Nanobody recognition of an Asticcacaulis plasmid stabilization protein

The target is a plasmid stabilization protein from an unclassified Asticcacaulis, with this sequence: MRVSLSAQAETSLEQIGDYIAQDSPRQAMIFIRKLRKAALALGNHPKAYPLIPRYEKYGHRRKPYGSYVIIYTVDGDHVVIDAILHSAQDYEILLFPNA

The starting binder is a nanobody: QVQLQESGGGLVQAGGSLRLSCAASGTIDNIYTTGWYRQAPGKEREFVAAITIFGRTNYADSVKGRFTISRDNAKNTVYLQMNSLKPEDTAVYYCAVSKLNAASPGTTRYWGQGTQVTVSS

The site joins a helical stretch of the target (Q8 to Y19), a strand (D82 to H86), the C-terminal segment around L94, L95 and P97, and nearby Y58 and H60. Numbering runs sequentially along each chain and follows no antibody scheme. All structures and outcomes here come from prediction, not measurement. Each step changes the template, meaning the best binder so far, and is judged against it.

1. What F54S does is sharply reduce predicted binding. In CDR2, F54 lies against target H60, D82 and L95, whereas the serine variant cannot be docked reliably. The ring probably supplies a broad surface that a small hydroxyl side chain cannot replace. The template stands.

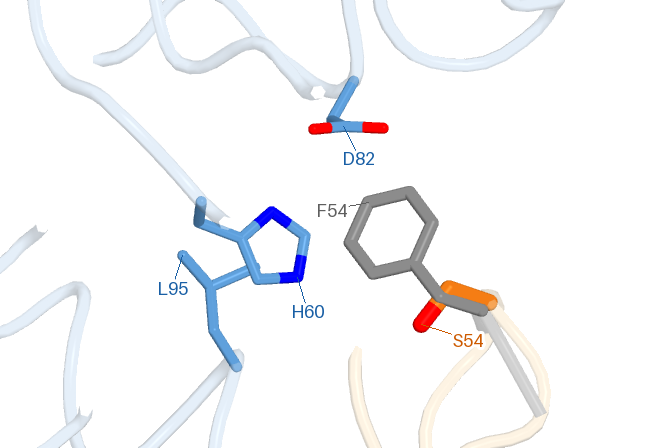
F54S overlaid on the earlier pose, with the old side chain gray, the new one orange, and target H60, D82 and L95 blue. Here and below, any dashes link polar atoms that lie close in one sampled model; the text counts only contacts that most of the models share.

2. In the models, Y32K/G106Y appears to compromise binding. Y32 in CDR1 rests on target Q8 and L85, and the backbone of G106 in CDR3 hydrogen-bonds to target Q89. The variant has no dependable pose and is dropped. Either losing the first ring or crowding in the second could be responsible.

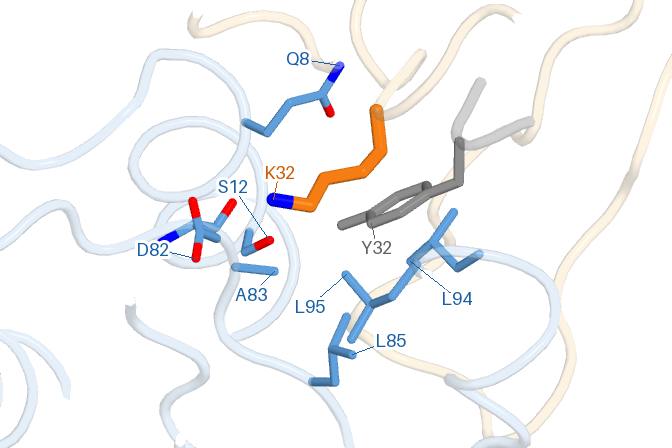
Y32K among target residues including Q8, L85, L94 and L95.

3. T33M/T52N is predicted to be affinity-enhancing. In CDR1, T33 hydrogen-bonds to the target's L94 backbone, while M33 instead contacts P97. In CDR2, N52 keeps threonine's contact with target P97 and replaces packing on L95 with hydrogen bonds to the L94 and L95 backbones. Binder L100 loses target L94. An amide plausibly suits this exposed main chain, though the credit cannot be divided. Both changes enter the template.

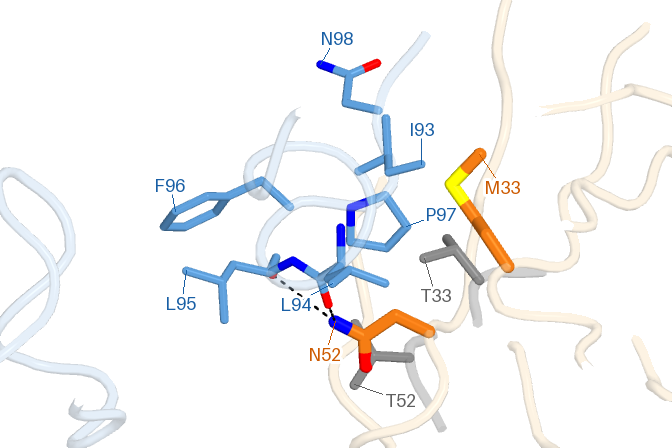
T33M/T52N beside target residues I93 to N98.

4. Predicted affinity for K99Y is improved, and the change is carried forward. Neither side chain at this CDR3 position touches the target consistently. Binder M33 gains contact with target L94, so the benefit may be indirect, perhaps through loop shape.

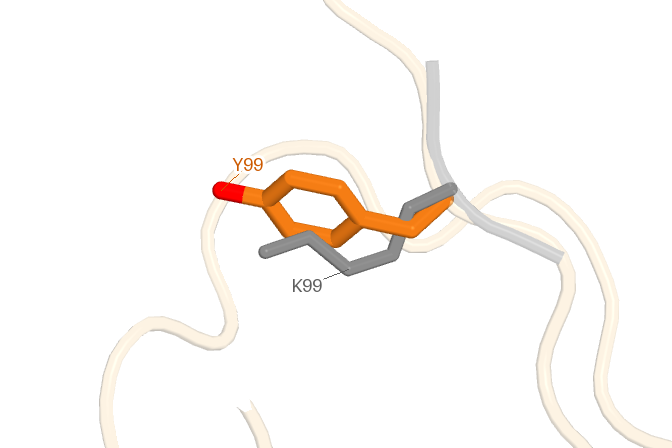
K99Y, with no target residue near enough to draw.

5. With M33W/N52S applied, binding is expected to be greatly reduced. W33 meets target P97 where methionine meets L94, and S52 loses both hydrogen bonds to the target backbone. Binder Y32 and R56 also lose contacts, despite gains elsewhere. Serine may be too short, tryptophan too bulky, or both; neither is kept.

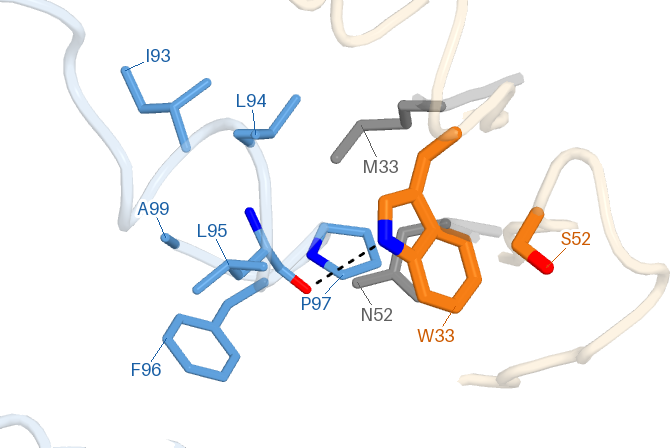
M33W/N52S with target residues including L94, L95 and P97.

6. What R56K does is weaken modelled binding severely. This CDR2 arginine lies along target Y58, H60 and P97 and hydrogen-bonds to H60 and the L95 backbone. Lysine holds none of these, and binder N52 loses its bond to target L94. The flat, multi-donor guanidinium seems to matter beyond its charge, and R56 stays.

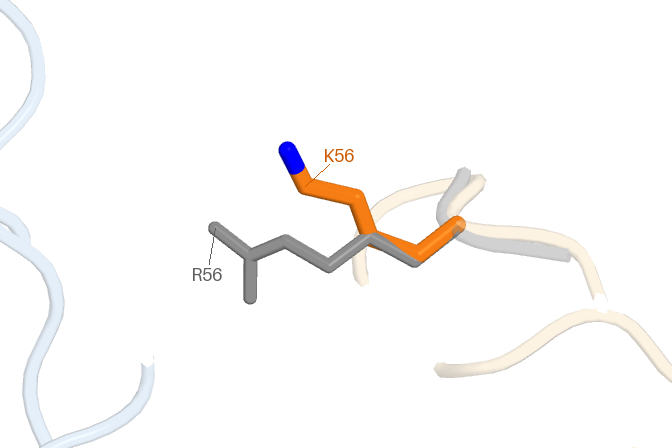
R56K, with the old binder overlaid on the new pose and no target residue near enough to draw.

7. By computation, N58E/P105Y appears to compromise binding. In CDR2, N58 touches target P97 and hydrogen-bonds to its backbone; glutamate contacts target N98 instead. In CDR3, Y105 retains proline's contacts with target H86 and A88. Binder N52 and R56 each lose a bond to the target backbone, suggesting a disturbed CDR2 network, although either change could contribute. The pair is discarded.

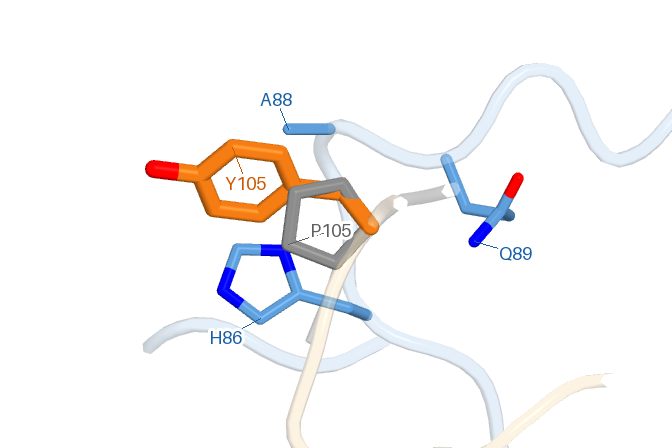
P105Y with target H86, A88 and Q89.

8. S98G/G106S is predicted to be strongly affinity-reducing. In CDR3, position 98 loses a glancing contact with target L94, and S106 merely grazes target Q89, without glycine's backbone hydrogen bond. Binder P105 also leaves target H86 and A88. The loop may be reshaped in a way that new contacts elsewhere cannot offset. The template is unchanged.

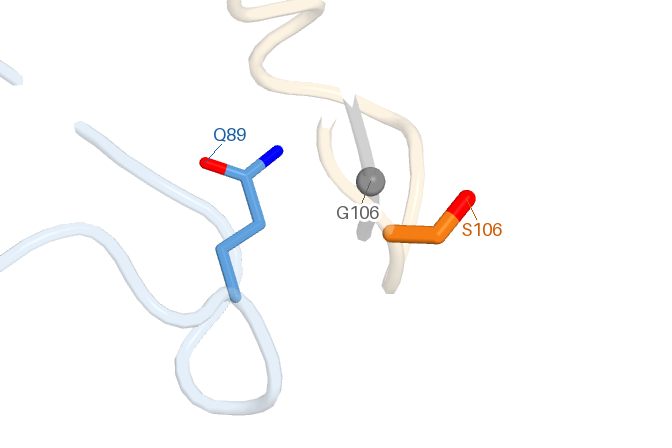
G106S beside target Q89.

9. Computed affinity for S104T is essentially unaltered. The CDR3 serine only brushes target H86 and Q89; threonine settles against target Y19, and binder A103 reaches target I16. The added contacts bring no evident advantage, so S104 remains.

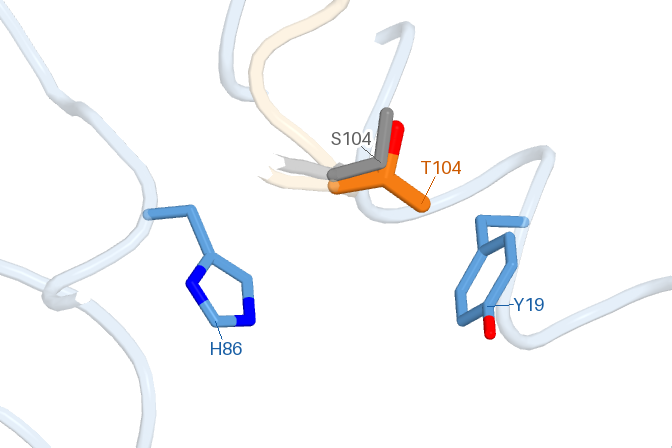
S104T with target Y19 and H86.

10. With A103F applied, predicted binding falls steeply. The CDR3 alanine sits against target Y19, and the variant finds no convincing placement. There is probably room for a methyl group beside this helix but not for a ring. Alanine is retained.

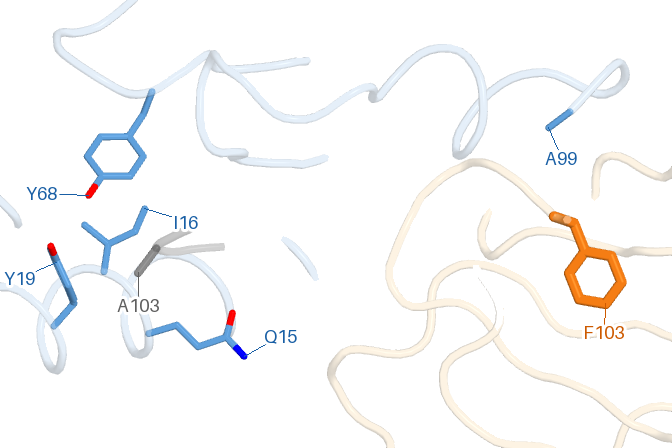
A103F overlaid on the earlier pose, with target residues including Q15, I16, Y19 and Y68.

11. What N30D does is reduce expected binding. In CDR1, aspartate preserves the hydrogen bond to target Q15 but gives up contact with T11. Binder M33 loses target L94, while binder L100 and A103 gain contacts. A charge may be costly to desolvate here, and the change is not adopted.

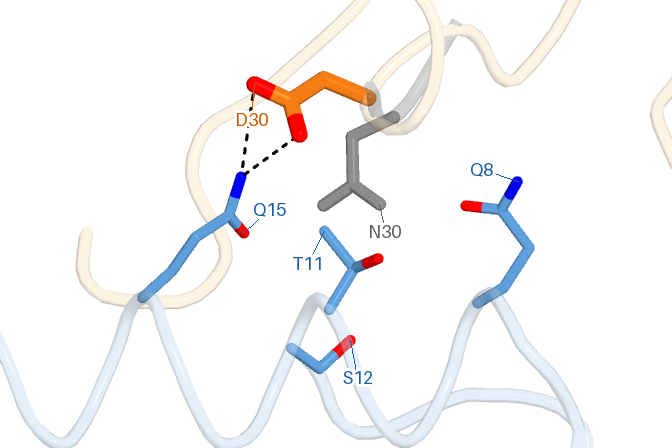
N30D with target Q8, T11, S12 and Q15.

12. In the models, D29L/A102V appears to compromise binding severely. D29 in CDR1 touches target T11. A102 in CDR3 nestles against target S12 and I16, its backbone hydrogen-bonding to Q15 and the H86 main chain. The variant yields no reliable pose and is set aside. Valine may overfill this close fit, but D29L could also contribute.

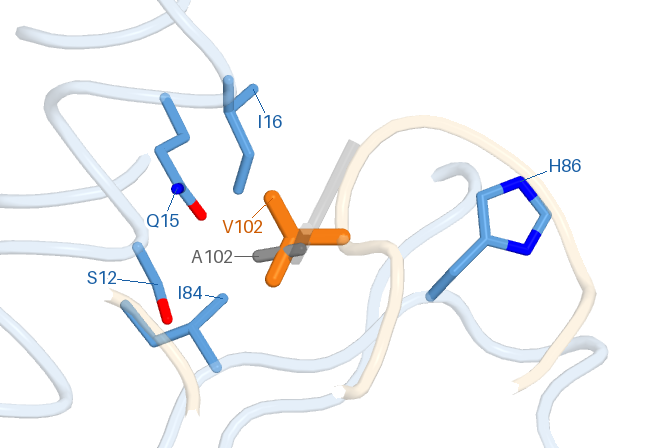
A102V with target S12, Q15, I16, I84 and H86.

13. I53S is predicted to be strongly affinity-reducing. The CDR2 isoleucine packs against target Q8, whereas serine hydrogen-bonds to it, and binder M33 loses target L94. A hydrogen bond competing with water seems a poor exchange for nonpolar bulk, so I53 stays.

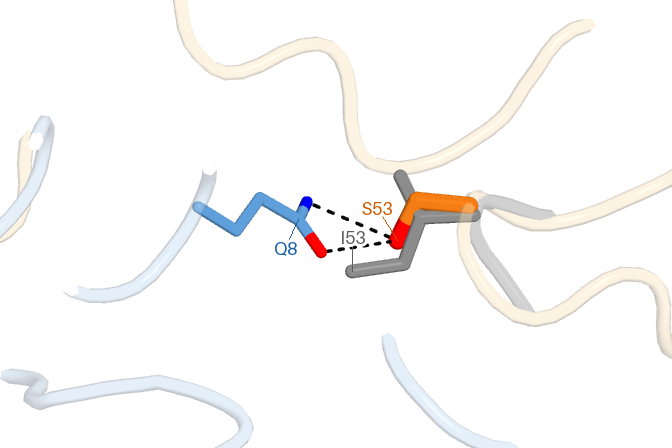
I53S beside target Q8.

14. Modelled affinity for N58D/A102V is heavily compromised. Binder D58 still touches target P97 but hydrogen-bonds to target Y58 instead of the P97 backbone. V102 contacts target S12, Q15 and I16 yet lacks both of alanine's backbone hydrogen bonds. As in step 12, valine may hold the loop too far out, though it is again not tested alone. Neither change is kept.

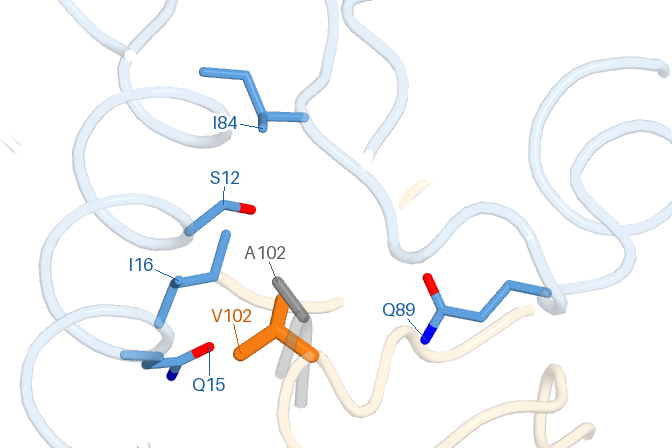
A102V with target S12, Q15, I16, I84 and Q89.

15. With N58W applied, binding is expected to be reduced. Tryptophan covers target P97 and N98 without asparagine's bond to the backbone, and the binder shifts. Binder F47 and F54 gain contacts, but N30, Y32 and N52 lose links to target Q15, L85 and L94, respectively. The large ring apparently costs more across the interface than it adds locally. N58 remains.

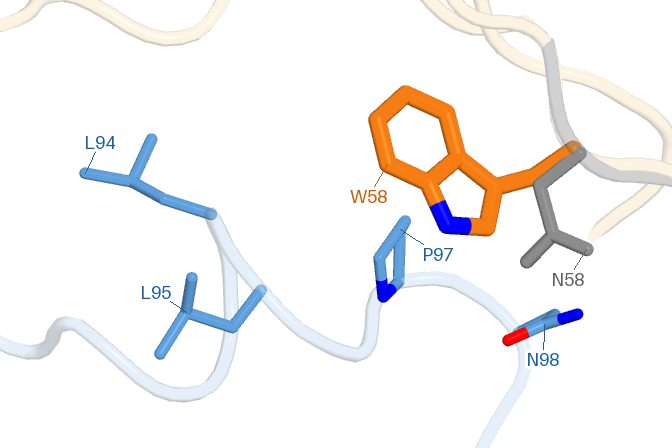
N58W, with the old binder overlaid on the new pose, beside target L94, L95, P97 and N98.

16. By computation, S104N appears to compromise binding. Like serine, asparagine only skims target H86 and Q89, and it also brushes Y19. Target L94 loses binder M33 and gains binder L100. These small differences do not clearly explain the result, and the template stands.

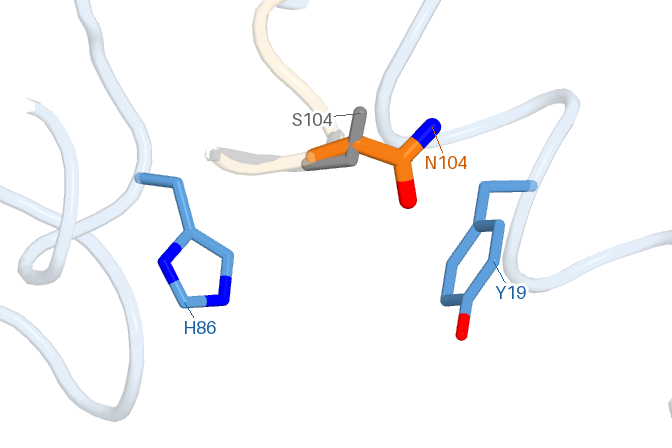
S104N with target Y19 and H86.

17. N30S is predicted to be affinity-enhancing, and it joins the template. Like aspartate, serine keeps the hydrogen bond to target Q15 and gives up T11, but here binder D29 gains contact with target A7. A small, neutral side chain may let CDR1 settle against the helix.

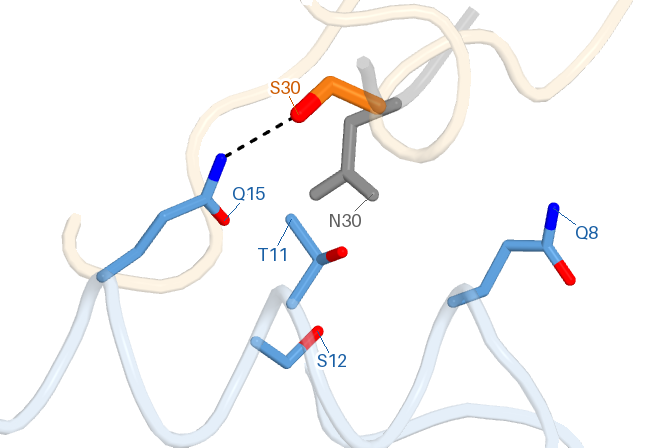
N30S with target Q8, T11, S12 and Q15.

The best design carries N30S/T33M/T52N/K99Y. It is predicted to bind far better than the start, with moderate confidence in the modelled interface. Its sequence is: QVQLQESGGGLVQAGGSLRLSCAASGTIDSIYMTGWYRQAPGKEREFVAAINIFGRTNYADSVKGRFTISRDNAKNTVYLQMNSLKPEDTAVYYCAVSYLNAASPGTTRYWGQGTQVTVSS

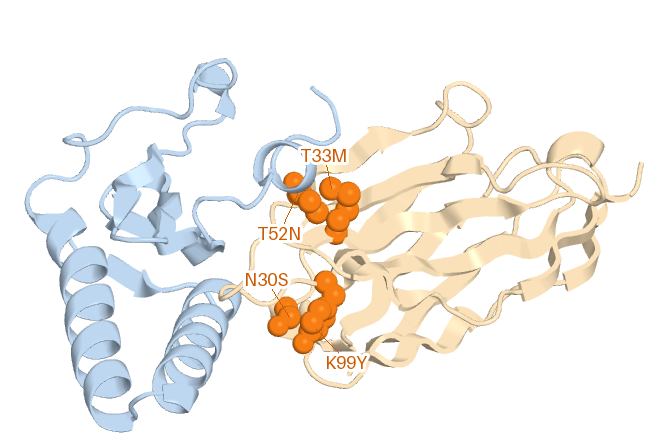
The final complex, with the target pale blue, the binder pale orange, and side chains that differ from the start as orange spheres.

The predictions favor a binder that hydrogen-bonds to the target's C-terminal backbone through amides at binder positions 52 and 58 and arginine at 56, with M33 lying against target L94 and P97. They also favor nonpolar bulk at binder I53 and an aromatic ring at F54. Against the target's first helix, small side chains fare best: neutral serine at binder position 30, and alanine at 103 and probably 102. Binder Y99 seems to help indirectly, while support for Y32 and G106, as for M33 and N52, comes only from paired changes.

The models disfavor serine at binder position 53 or 54, lysine at 56, tryptophan at 58, aspartate at 30, asparagine at 104 and added bulk at the CDR3 alanines. Extra contact appears to be worth little when it displaces the hydrogen bonds to either partner's backbone.